# Minibinder mutations against a luciferase-like protein from Bacteroidota

The binder covers a stretch of the target built around its N-terminal strand, with a helix alongside and, nearby, another strand bordered by hydrophobic side chains. The target is a luciferase-like protein from Bacteroidota, possibly just one domain of it, and the binder has 63 residues.

Target sequence: MEIGIDSFASAMYGTHNTLSSVDAMEQLLDRIELADQVGLDVFGIGEHHKKEFLDSATAIILSAASARTKRIHLTSAVTVLSAAVRVYQNFATLDLISKGRAEIVVGRGSSIEAYPLFRFELKDYDQLFKEKLGLLLKIRDNEFVTWSGRYRPALNNLPVYPRTVVTNNVGP

Starting binder: MLEDEEMRIFESGYPIPDRYVWNIDKVLNQEGIVRFELDDDDNLHFLDEDGNVLDTLYKEDLQ

Structure prediction before any mutation:
Amino acid sequence: MEIGIDSFASAMYGTHNTLSSVDAMEQLLDRIELADQVGLDVFGIGEHHKKEFLDSATAIILSAASARTKRIHLTSAVTVLSAAVRVYQNFATLDLISKGRAEIVVGRGSSIEAYPLFRFELKDYDQLFKEKLGLLLKIRDNEFVTWSGRYRPALNNLPVYPRTVVTNNVGP
Amino acid sequence: MLEDEEMRIFESGYPIPDRYVWNIDKVLNQEGIVRFELDDDDNLHFLDEDGNVLDTLYKEDLQ
């Protein structure tokens, strides 16, 4: 049984006194560091694209946290599948920085306010999610990707870099 | 089949175990916290060196 916390970067969350954006980010990083020091197993950060939140780039925040922590796993909770190639690259980079502590959680019901920003239509939500998740999984499992779908150009035996710690350390 | 559940991707080559996860936005800034304990009611207590409870995450916030 592992024990963890999911959190988010909120500067304006429902109070009479709000933190500055700088202070809210500092407090989040301090919280992740303390969670690691006391021996929690995982810390997750939600992704949001609203005024009340500072956490649209979860992998960047988690990468800063990885430099201040030693053992805790660092995850999204949950990632918006904007572009599967870039999502993989960001979290693979986090995995290298953290020496194998990166995780990605994806799921339906993630922040829908991001869709117009990424040129997606809400009517296509289910098809987009399935297609983007399928591509992300193919990239995870294959250095060279051959893939086609409805919502972006095909990939023809193209490599995606960097790779995760597990992929770089060839197992049996 | 890809359904509308949450999925963990990126495993360091091992199964992800079962987890208790609390959703919080402002906790764990108490000075002196050095360890935690999970009680029989699924509350997570954060303690100082002397075993005093400085903060608690309650079952109601467990995901």

At the start, binder residues Asp18 to Ile24 run along target Glu2 to Asp6, joined by backbone hydrogen bonds. Binder Met7 to Phe10 lie against the target strand carrying Ile104 and Val106, with Phe10 in a pocket lined by target Tyr88, Phe91, Ala102, Ile104 and Thr164.

All structures and changes in binding described here come from a computational model, not from experiment. Each candidate is compared with the baseline, the best design up to that point. Mutations are always in the binder.

## G13H

Binder Gly13, in a loop, only grazes target Val166. Histidine here is predicted to be tolerated, and the baseline stays. His13 rests against target His73 and hydrogen-bonds to it, while binder Tyr14 loses its bond to that residue, so the gain may simply offset the loss.

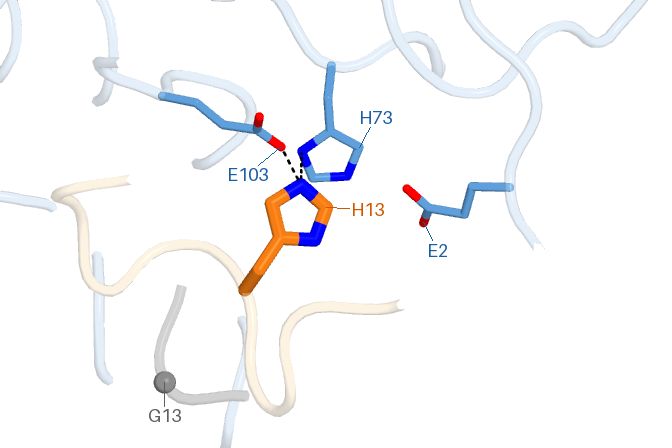
G13H near target Glu2, His73 and Glu103, with the old binder overlaid on the new pose, the old residue gray, the new side chain orange and target residues blue. Dashes in these pictures mark polar contacts in a single prediction; the text follows the consensus of the predictions, so the two can differ.

## K26W and L28F

Both positions are in the binder's helix: Lys26 brushes target Tyr13 and Arg31, and Leu28 lies against Arg31. The modelled interface deteriorates. Trp26 makes hardly any contact, Phe28 meets the target's own Leu28 instead, and binder Ile24 loses its backbone hydrogen bond to target Ser7 as the pose shifts. The added aromatic bulk may displace the helix, though neither mutation is tested alone.

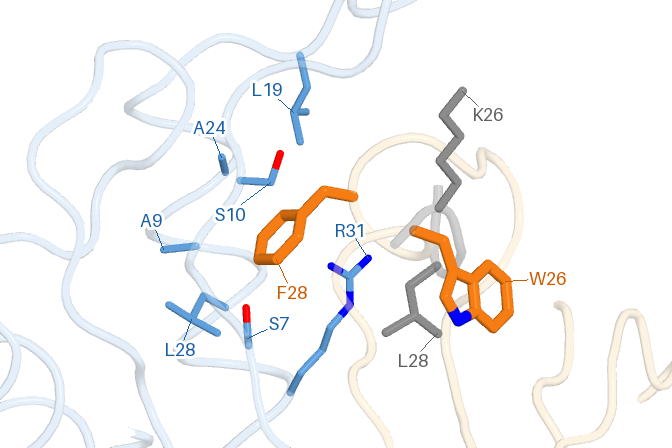
L28F and K26W near target Ser7, Leu28 and Arg31, with the old binder overlaid.

## D4W and L57V

Binder loop residue Asp4 has marginal contact with target Arg108, while Leu57, in the last strand, sits against target Ile5. The pair is predicted to be damaging. Trp4 finds target Phe129 and Lys130, but the shorter Val57 has no lasting contact. Perhaps new packing on a loop cannot make up for hydrophobic cover lost over the target's N-terminal strand.

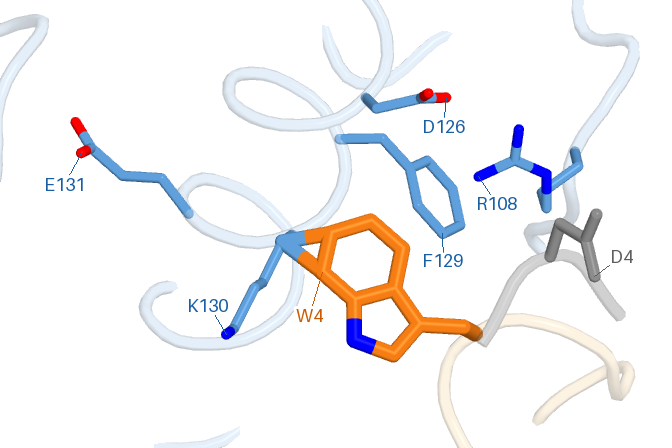
D4W with target Arg108, Phe129 and Lys130.

## M7W and P17Y

Binder Met7 makes a backbone hydrogen bond with target Val106, and Pro17 touches target Glu2. The modelled interface is essentially unchanged, so neither mutation is kept. Trp7 retains the backbone bond and adds packing against Val106 and Leu133, whereas Tyr17 has no consistent partner. The effects may cancel, or both may be small.

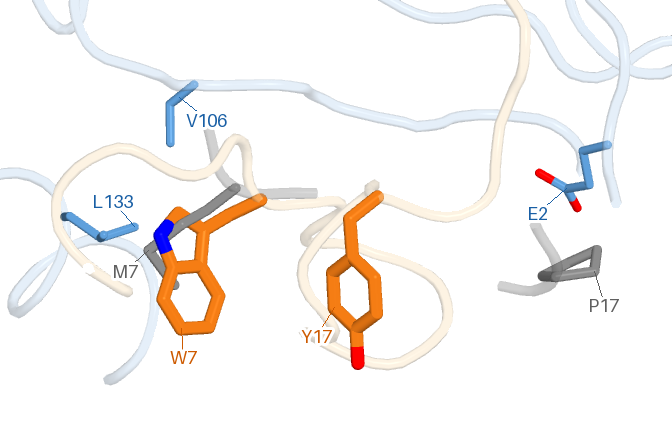
M7W and P17Y with target Glu2, Val106 and Leu133.

## G13L

This candidate puts leucine at binder Gly13, the loop residue that skims target Val166. It is predicted to be tolerated, leaving the baseline in place. Leu13 forms no stable contact with the target. Since histidine and leucine both make little difference, this position probably contributes little in the starting pose.

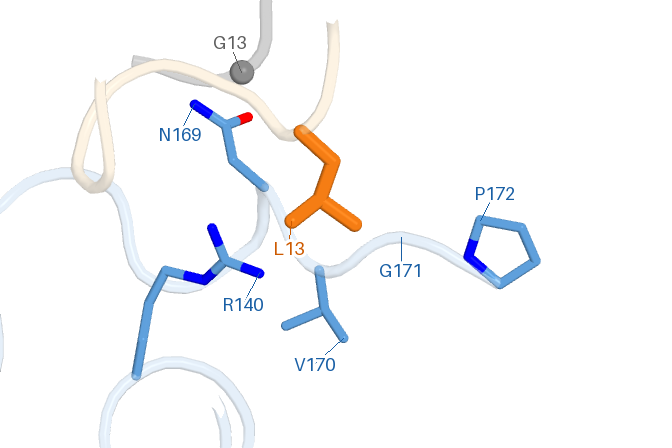
G13L near target Arg140 and Asn169 to Pro172, with the old binder overlaid.

## E6P

Binder Glu6, in the loop before the first strand, lies against target Val78 and Val105. With proline there, the modelled interface improves, and this candidate becomes the baseline.

The pose shifts, taking Pro6 to target Val166 and Asn168. Binder Met7 and Ile9 give up their backbone bonds to target Val106 and Ile104, and Met7 moves against Tyr88, Phe91 and Ala102, the pocket that held Phe10 at the start. Proline restricts the backbone and has no amide hydrogen to donate, which may favor this new alignment. It also removes a charge that lay against hydrophobic valines.

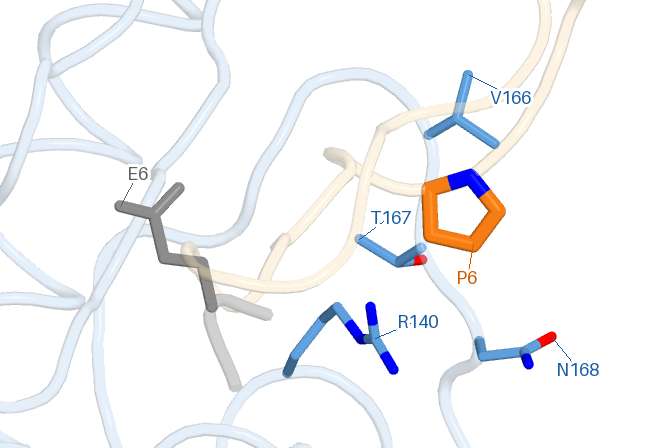
E6P with target Arg140, Val166, Thr167 and Asn168, with the old binder overlaid.

## R19Y

Arg19, in the binder's second strand, lies across target Glu2 and Val42 and forms salt bridges with Glu2 and Glu103. Tyrosine is predicted to be severely damaging, and the model cannot place the binder reliably. A neutral ring cannot balance the neighboring glutamates, so the lost charge pairing is a likely cause.

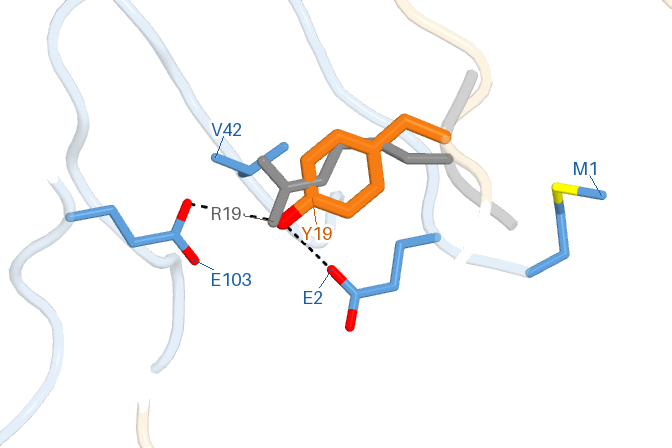
R19Y with target Met1, Glu2, Val42 and Glu103.

## N23Y and F36K

Binder Asn23 touches target Asp6, and Phe36, in the third strand, covers target Ile3, Val38, Gly39 and Leu40. The modelled interface deteriorates sharply.

Lys36 still reaches Val38 and Leu40 and hydrogen-bonds to the backbone of Val38 and Gly39, but it brings a charge to a hydrophobic patch. Tyr23 now bonds to the backbone of target Gly4 and Asp6, binder Tyr20 moves to target Glu2, Val42 and Glu103, and Arg19 loses its salt bridge to Glu2. The strand appears to slip out of register, and either mutation could be responsible.

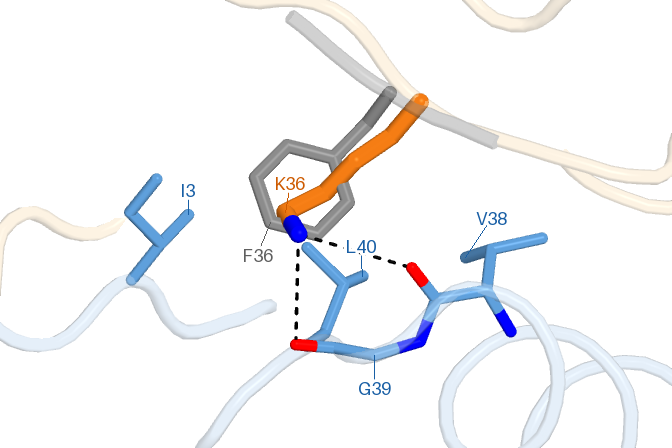
F36K with target Ile3, Val38, Gly39 and Leu40.

## D18N and I24M

These binder residues flank the second strand. Asp18 shares a backbone hydrogen bond with target Glu2, while Ile24 contacts target Ile5 and bonds to Asp6 and Ser7. Together the mutations are predicted to be strongly damaging. The backbone pairing with Glu2 and Asp6 survives, Asn18 touches target Met1, and Met24 reaches Arg31. The pose shifts and the bond to Ser7 disappears, but the contacts do not explain so large a decline.

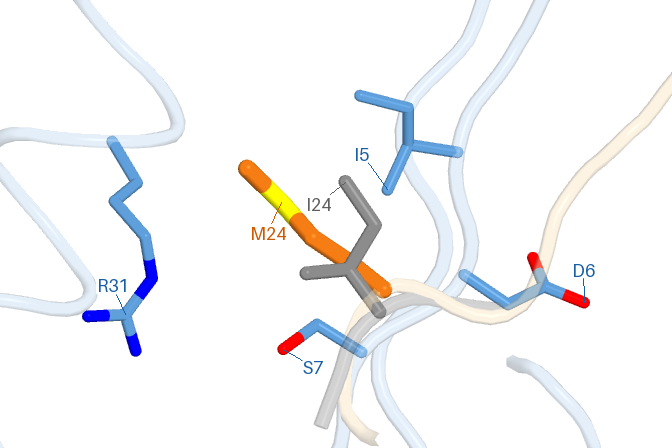
I24M with target Ile5, Asp6, Ser7 and Arg31.

## E11L and Q30E

Binder Glu11, in the first strand, rests against target Phe129, and loop residue Gln30 against target Asp30 and Leu34. In this candidate the modelled interface deteriorates. The pose moves, and neither new side chain keeps a regular contact. Glu30 may be repelled by target Asp30, though the loss of Glu11 could matter as much.

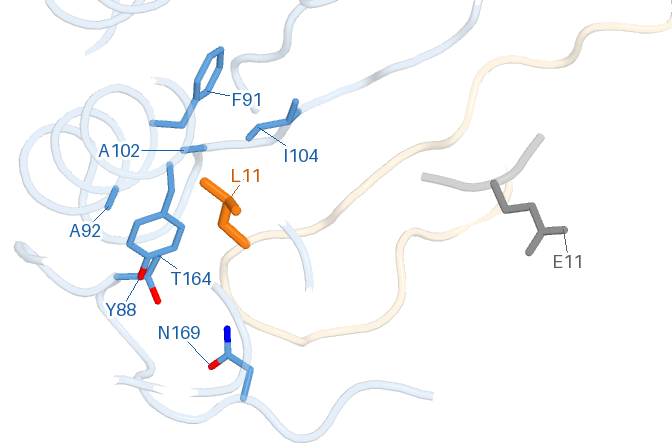
E11L near target Tyr88, Phe91, Ala102 and Ile104, with the old binder overlaid.

## D42S and D55V

Binder Asp42 and Asp55, in the fourth and fifth strands, have no persistent contact with the target. Replacing them is predicted to be advantageous, and both mutations join E6P in the baseline.

Ser42 settles against target Ile3, while Val55 stays off the interface. Binder Met7 gains a backbone hydrogen bond to target Arg140, and Asp18 bonds to the backbone of target Met1. A small neutral residue may sit more easily beside Ile3, and valine generally suits a strand better than aspartate does. Which mutation helps is unresolved.

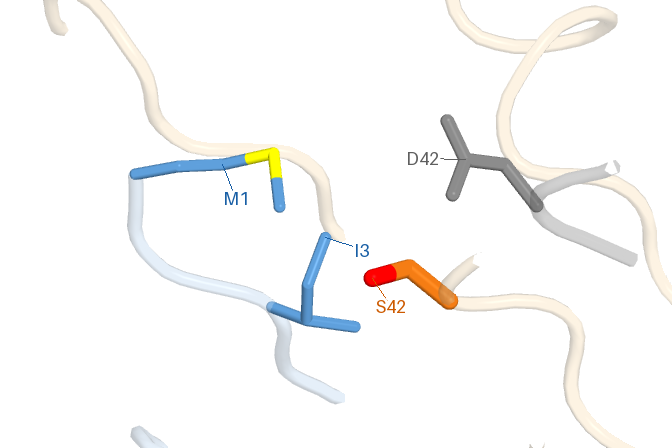
D42S with target Met1 and Ile3, with the old binder overlaid.

## E3A and E11K

Binder Glu3 only skims target Val166, whereas Glu11 now forms a salt bridge with target Arg108 and lies against Phe129 and Leu133. The predicted damage is large. Ala3 makes little contact, and Lys11 turns up at a different site, pairing with target Asp95 and the backbone of Gly100. Binder Met7 loses Phe91, Ala102 and Ile104 in its pocket. Reversing the charge beside Arg108 plausibly drives the rearrangement, although E3A may contribute.

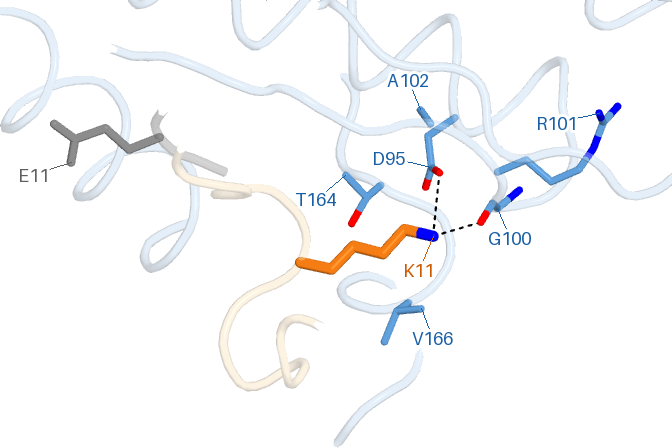
E11K with target Asp95, Gly100 and Ala102, with the old binder overlaid.

## E5H

Binder loop residue Glu5 is in faint contact with target Val166. Histidine is predicted to be damaging. His5 is similarly peripheral, brushing Val166 and Thr167. Farther away, binder Tyr20 loses target Ile3 and Asp25 loses its bond to target Ser7, but other contacts appear, and the cause of the decline remains unclear.

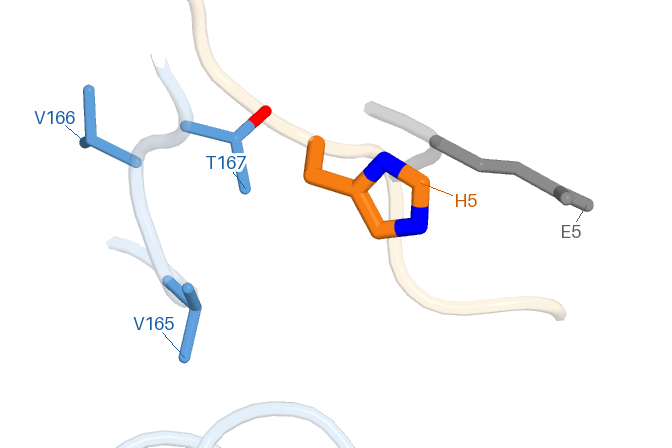
E5H with target Val165, Val166 and Thr167.

## R19K and D25A

Binder Arg19 bridges target Glu2 and Glu103. Asp25, in the binder's helix, hydrogen-bonds to target Ser7, Tyr13 and the backbone of Phe8. The modelled interface deteriorates drastically, leaving no trustworthy placement. Lysine keeps the charge but lacks arginine's broad hydrogen-bonding head, and alanine cannot make Asp25's side-chain bonds. Either could explain the result, so this candidate does not show that lysine alone would fail.

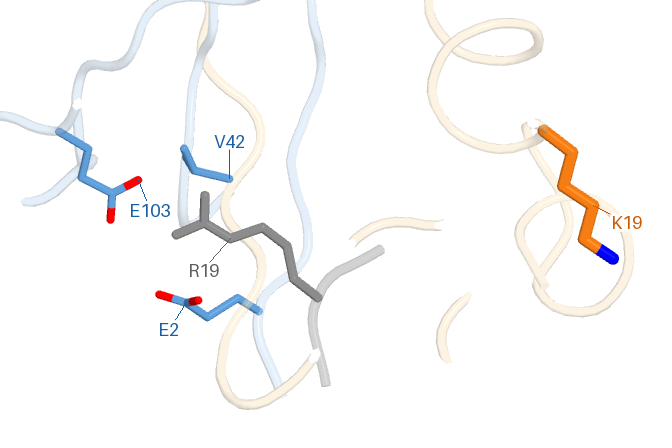
R19K with target Glu2, Val42 and Glu103, with the variant overlaid on the baseline's pose.

## I9Y and Y20W

Binder Ile9 nestles among target Ile104, Leu136, Leu137 and Arg140. Tyr20 covers target Met1 and Ile3 while pairing with the backbone of Glu2 and Gly4. Enlarging both is predicted to be damaging. Tyr9 loses Leu137, Trp20 keeps the backbone bonds but loses Ile3, and binder Met7 parts from target Tyr88, Ile104 and Arg140. One or both rings may be too large for these sites.

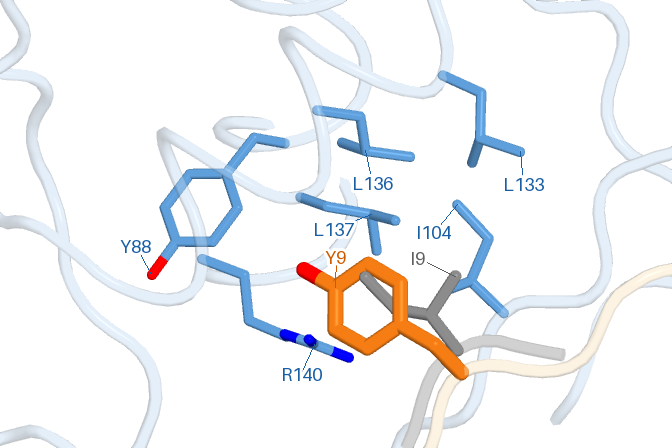
I9Y with target Ile104, Leu136, Leu137 and Arg140.

## M7S and R19N

Binder Met7 fills the pocket at target Tyr88 and Phe91, and Arg19 pairs with target Glu2 and Glu103. This combination is predicted to be very damaging, and no dependable bound structure emerges. Serine is too small and polar to fill the pocket, and asparagine is short and uncharged. Replacing Arg19 alone has already had a similar effect, so the cost of M7S is unknown.

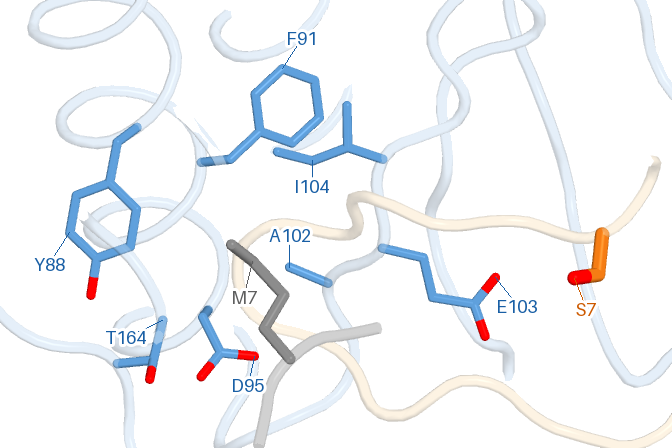
M7S with target Tyr88, Phe91, Ala102, Ile104 and Thr164, with the variant overlaid on the baseline's pose.

## V21L and L44I

Binder Val21, in the middle of the second strand, lies over target Gly4, Ile5 and Asp6, while Leu44 just reaches target Ile5 and Leu40. Conservative as these mutations are, the modelled interface deteriorates greatly. Leu21 trades Ile5 for target Val42, Ile44 remains marginal, and binder Asp18 and Asp25 lose their bonds to target Met1 and Ser7. The longer leucine may disturb the strand pairing at both ends, though L44I could also alter the binder's own packing.

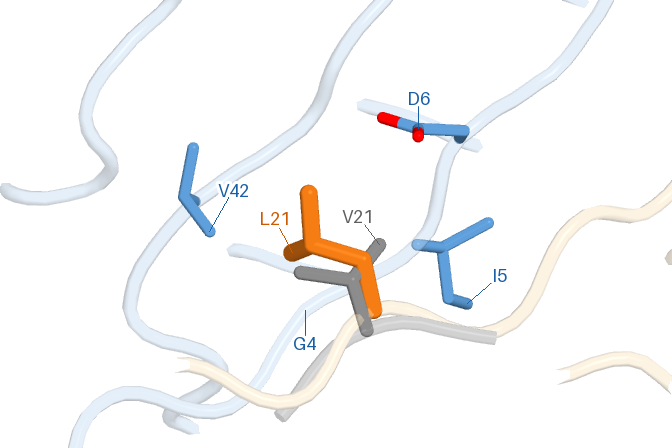
V21L with target Gly4, Ile5, Asp6 and Val42.

## The final design and what the target favors

The best design carries E6P, D42S and D55V. Its modelled interface is much improved over the start and is predicted with confidence.

Final binder: MLEDEPMRIFESGYPIPDRYVWNIDKVLNQEGIVRFELDDDSNLHFLDEDGNVLVTLYKEDLQ

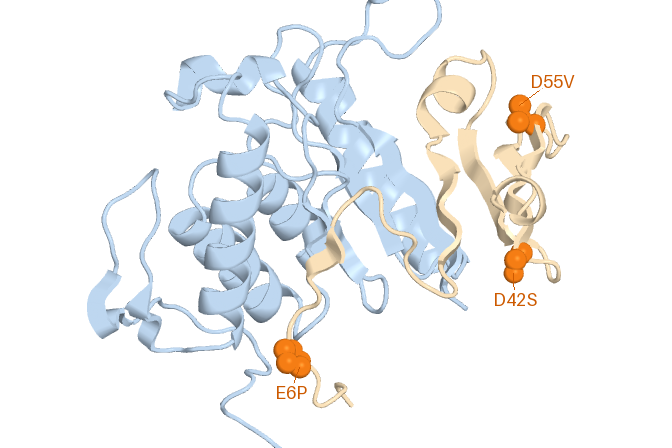
The whole final complex, with the target pale blue, the binder pale orange and side chains that differ from the start as orange spheres.

The predictions favor a binder that pairs with two target strands. Binder Asp18, Tyr20, Trp22 and Ile24 bond to the backbone of target Glu2, Gly4 and Asp6, while Arg8, Phe10 and Ser12 bond to that of Ile104 and Val106. Proline at position 6 appears to set up the latter alignment.

The clearest side-chain preference is for arginine at binder position 19, facing target Glu2 and Glu103, which Arg8 also reaches. Less certainly, the predictions favor an acid at 11 for target Arg108, a hydrogen-bond acceptor at 25 for Ser7 and Tyr13, and a compact valine at 21. Hydrophobic residues fill the other main sites: Met7 in the Tyr88 and Phe91 pocket, Ile9 against Leu136 and Leu137, and Phe36 against Leu34 and Val38. Neutral residues at 42 and 55 are favored as a pair.

The changes to avoid, on these predictions, are replacing Arg19, reversing the charge at 11, putting a charge at 36 and adding bulk at 9, 20, 21 or 28. Apart from Arg19, these cautions rest on paired mutations and are tentative. New contacts alone are a poor guide, since several candidates gain them while the modelled interface deteriorates.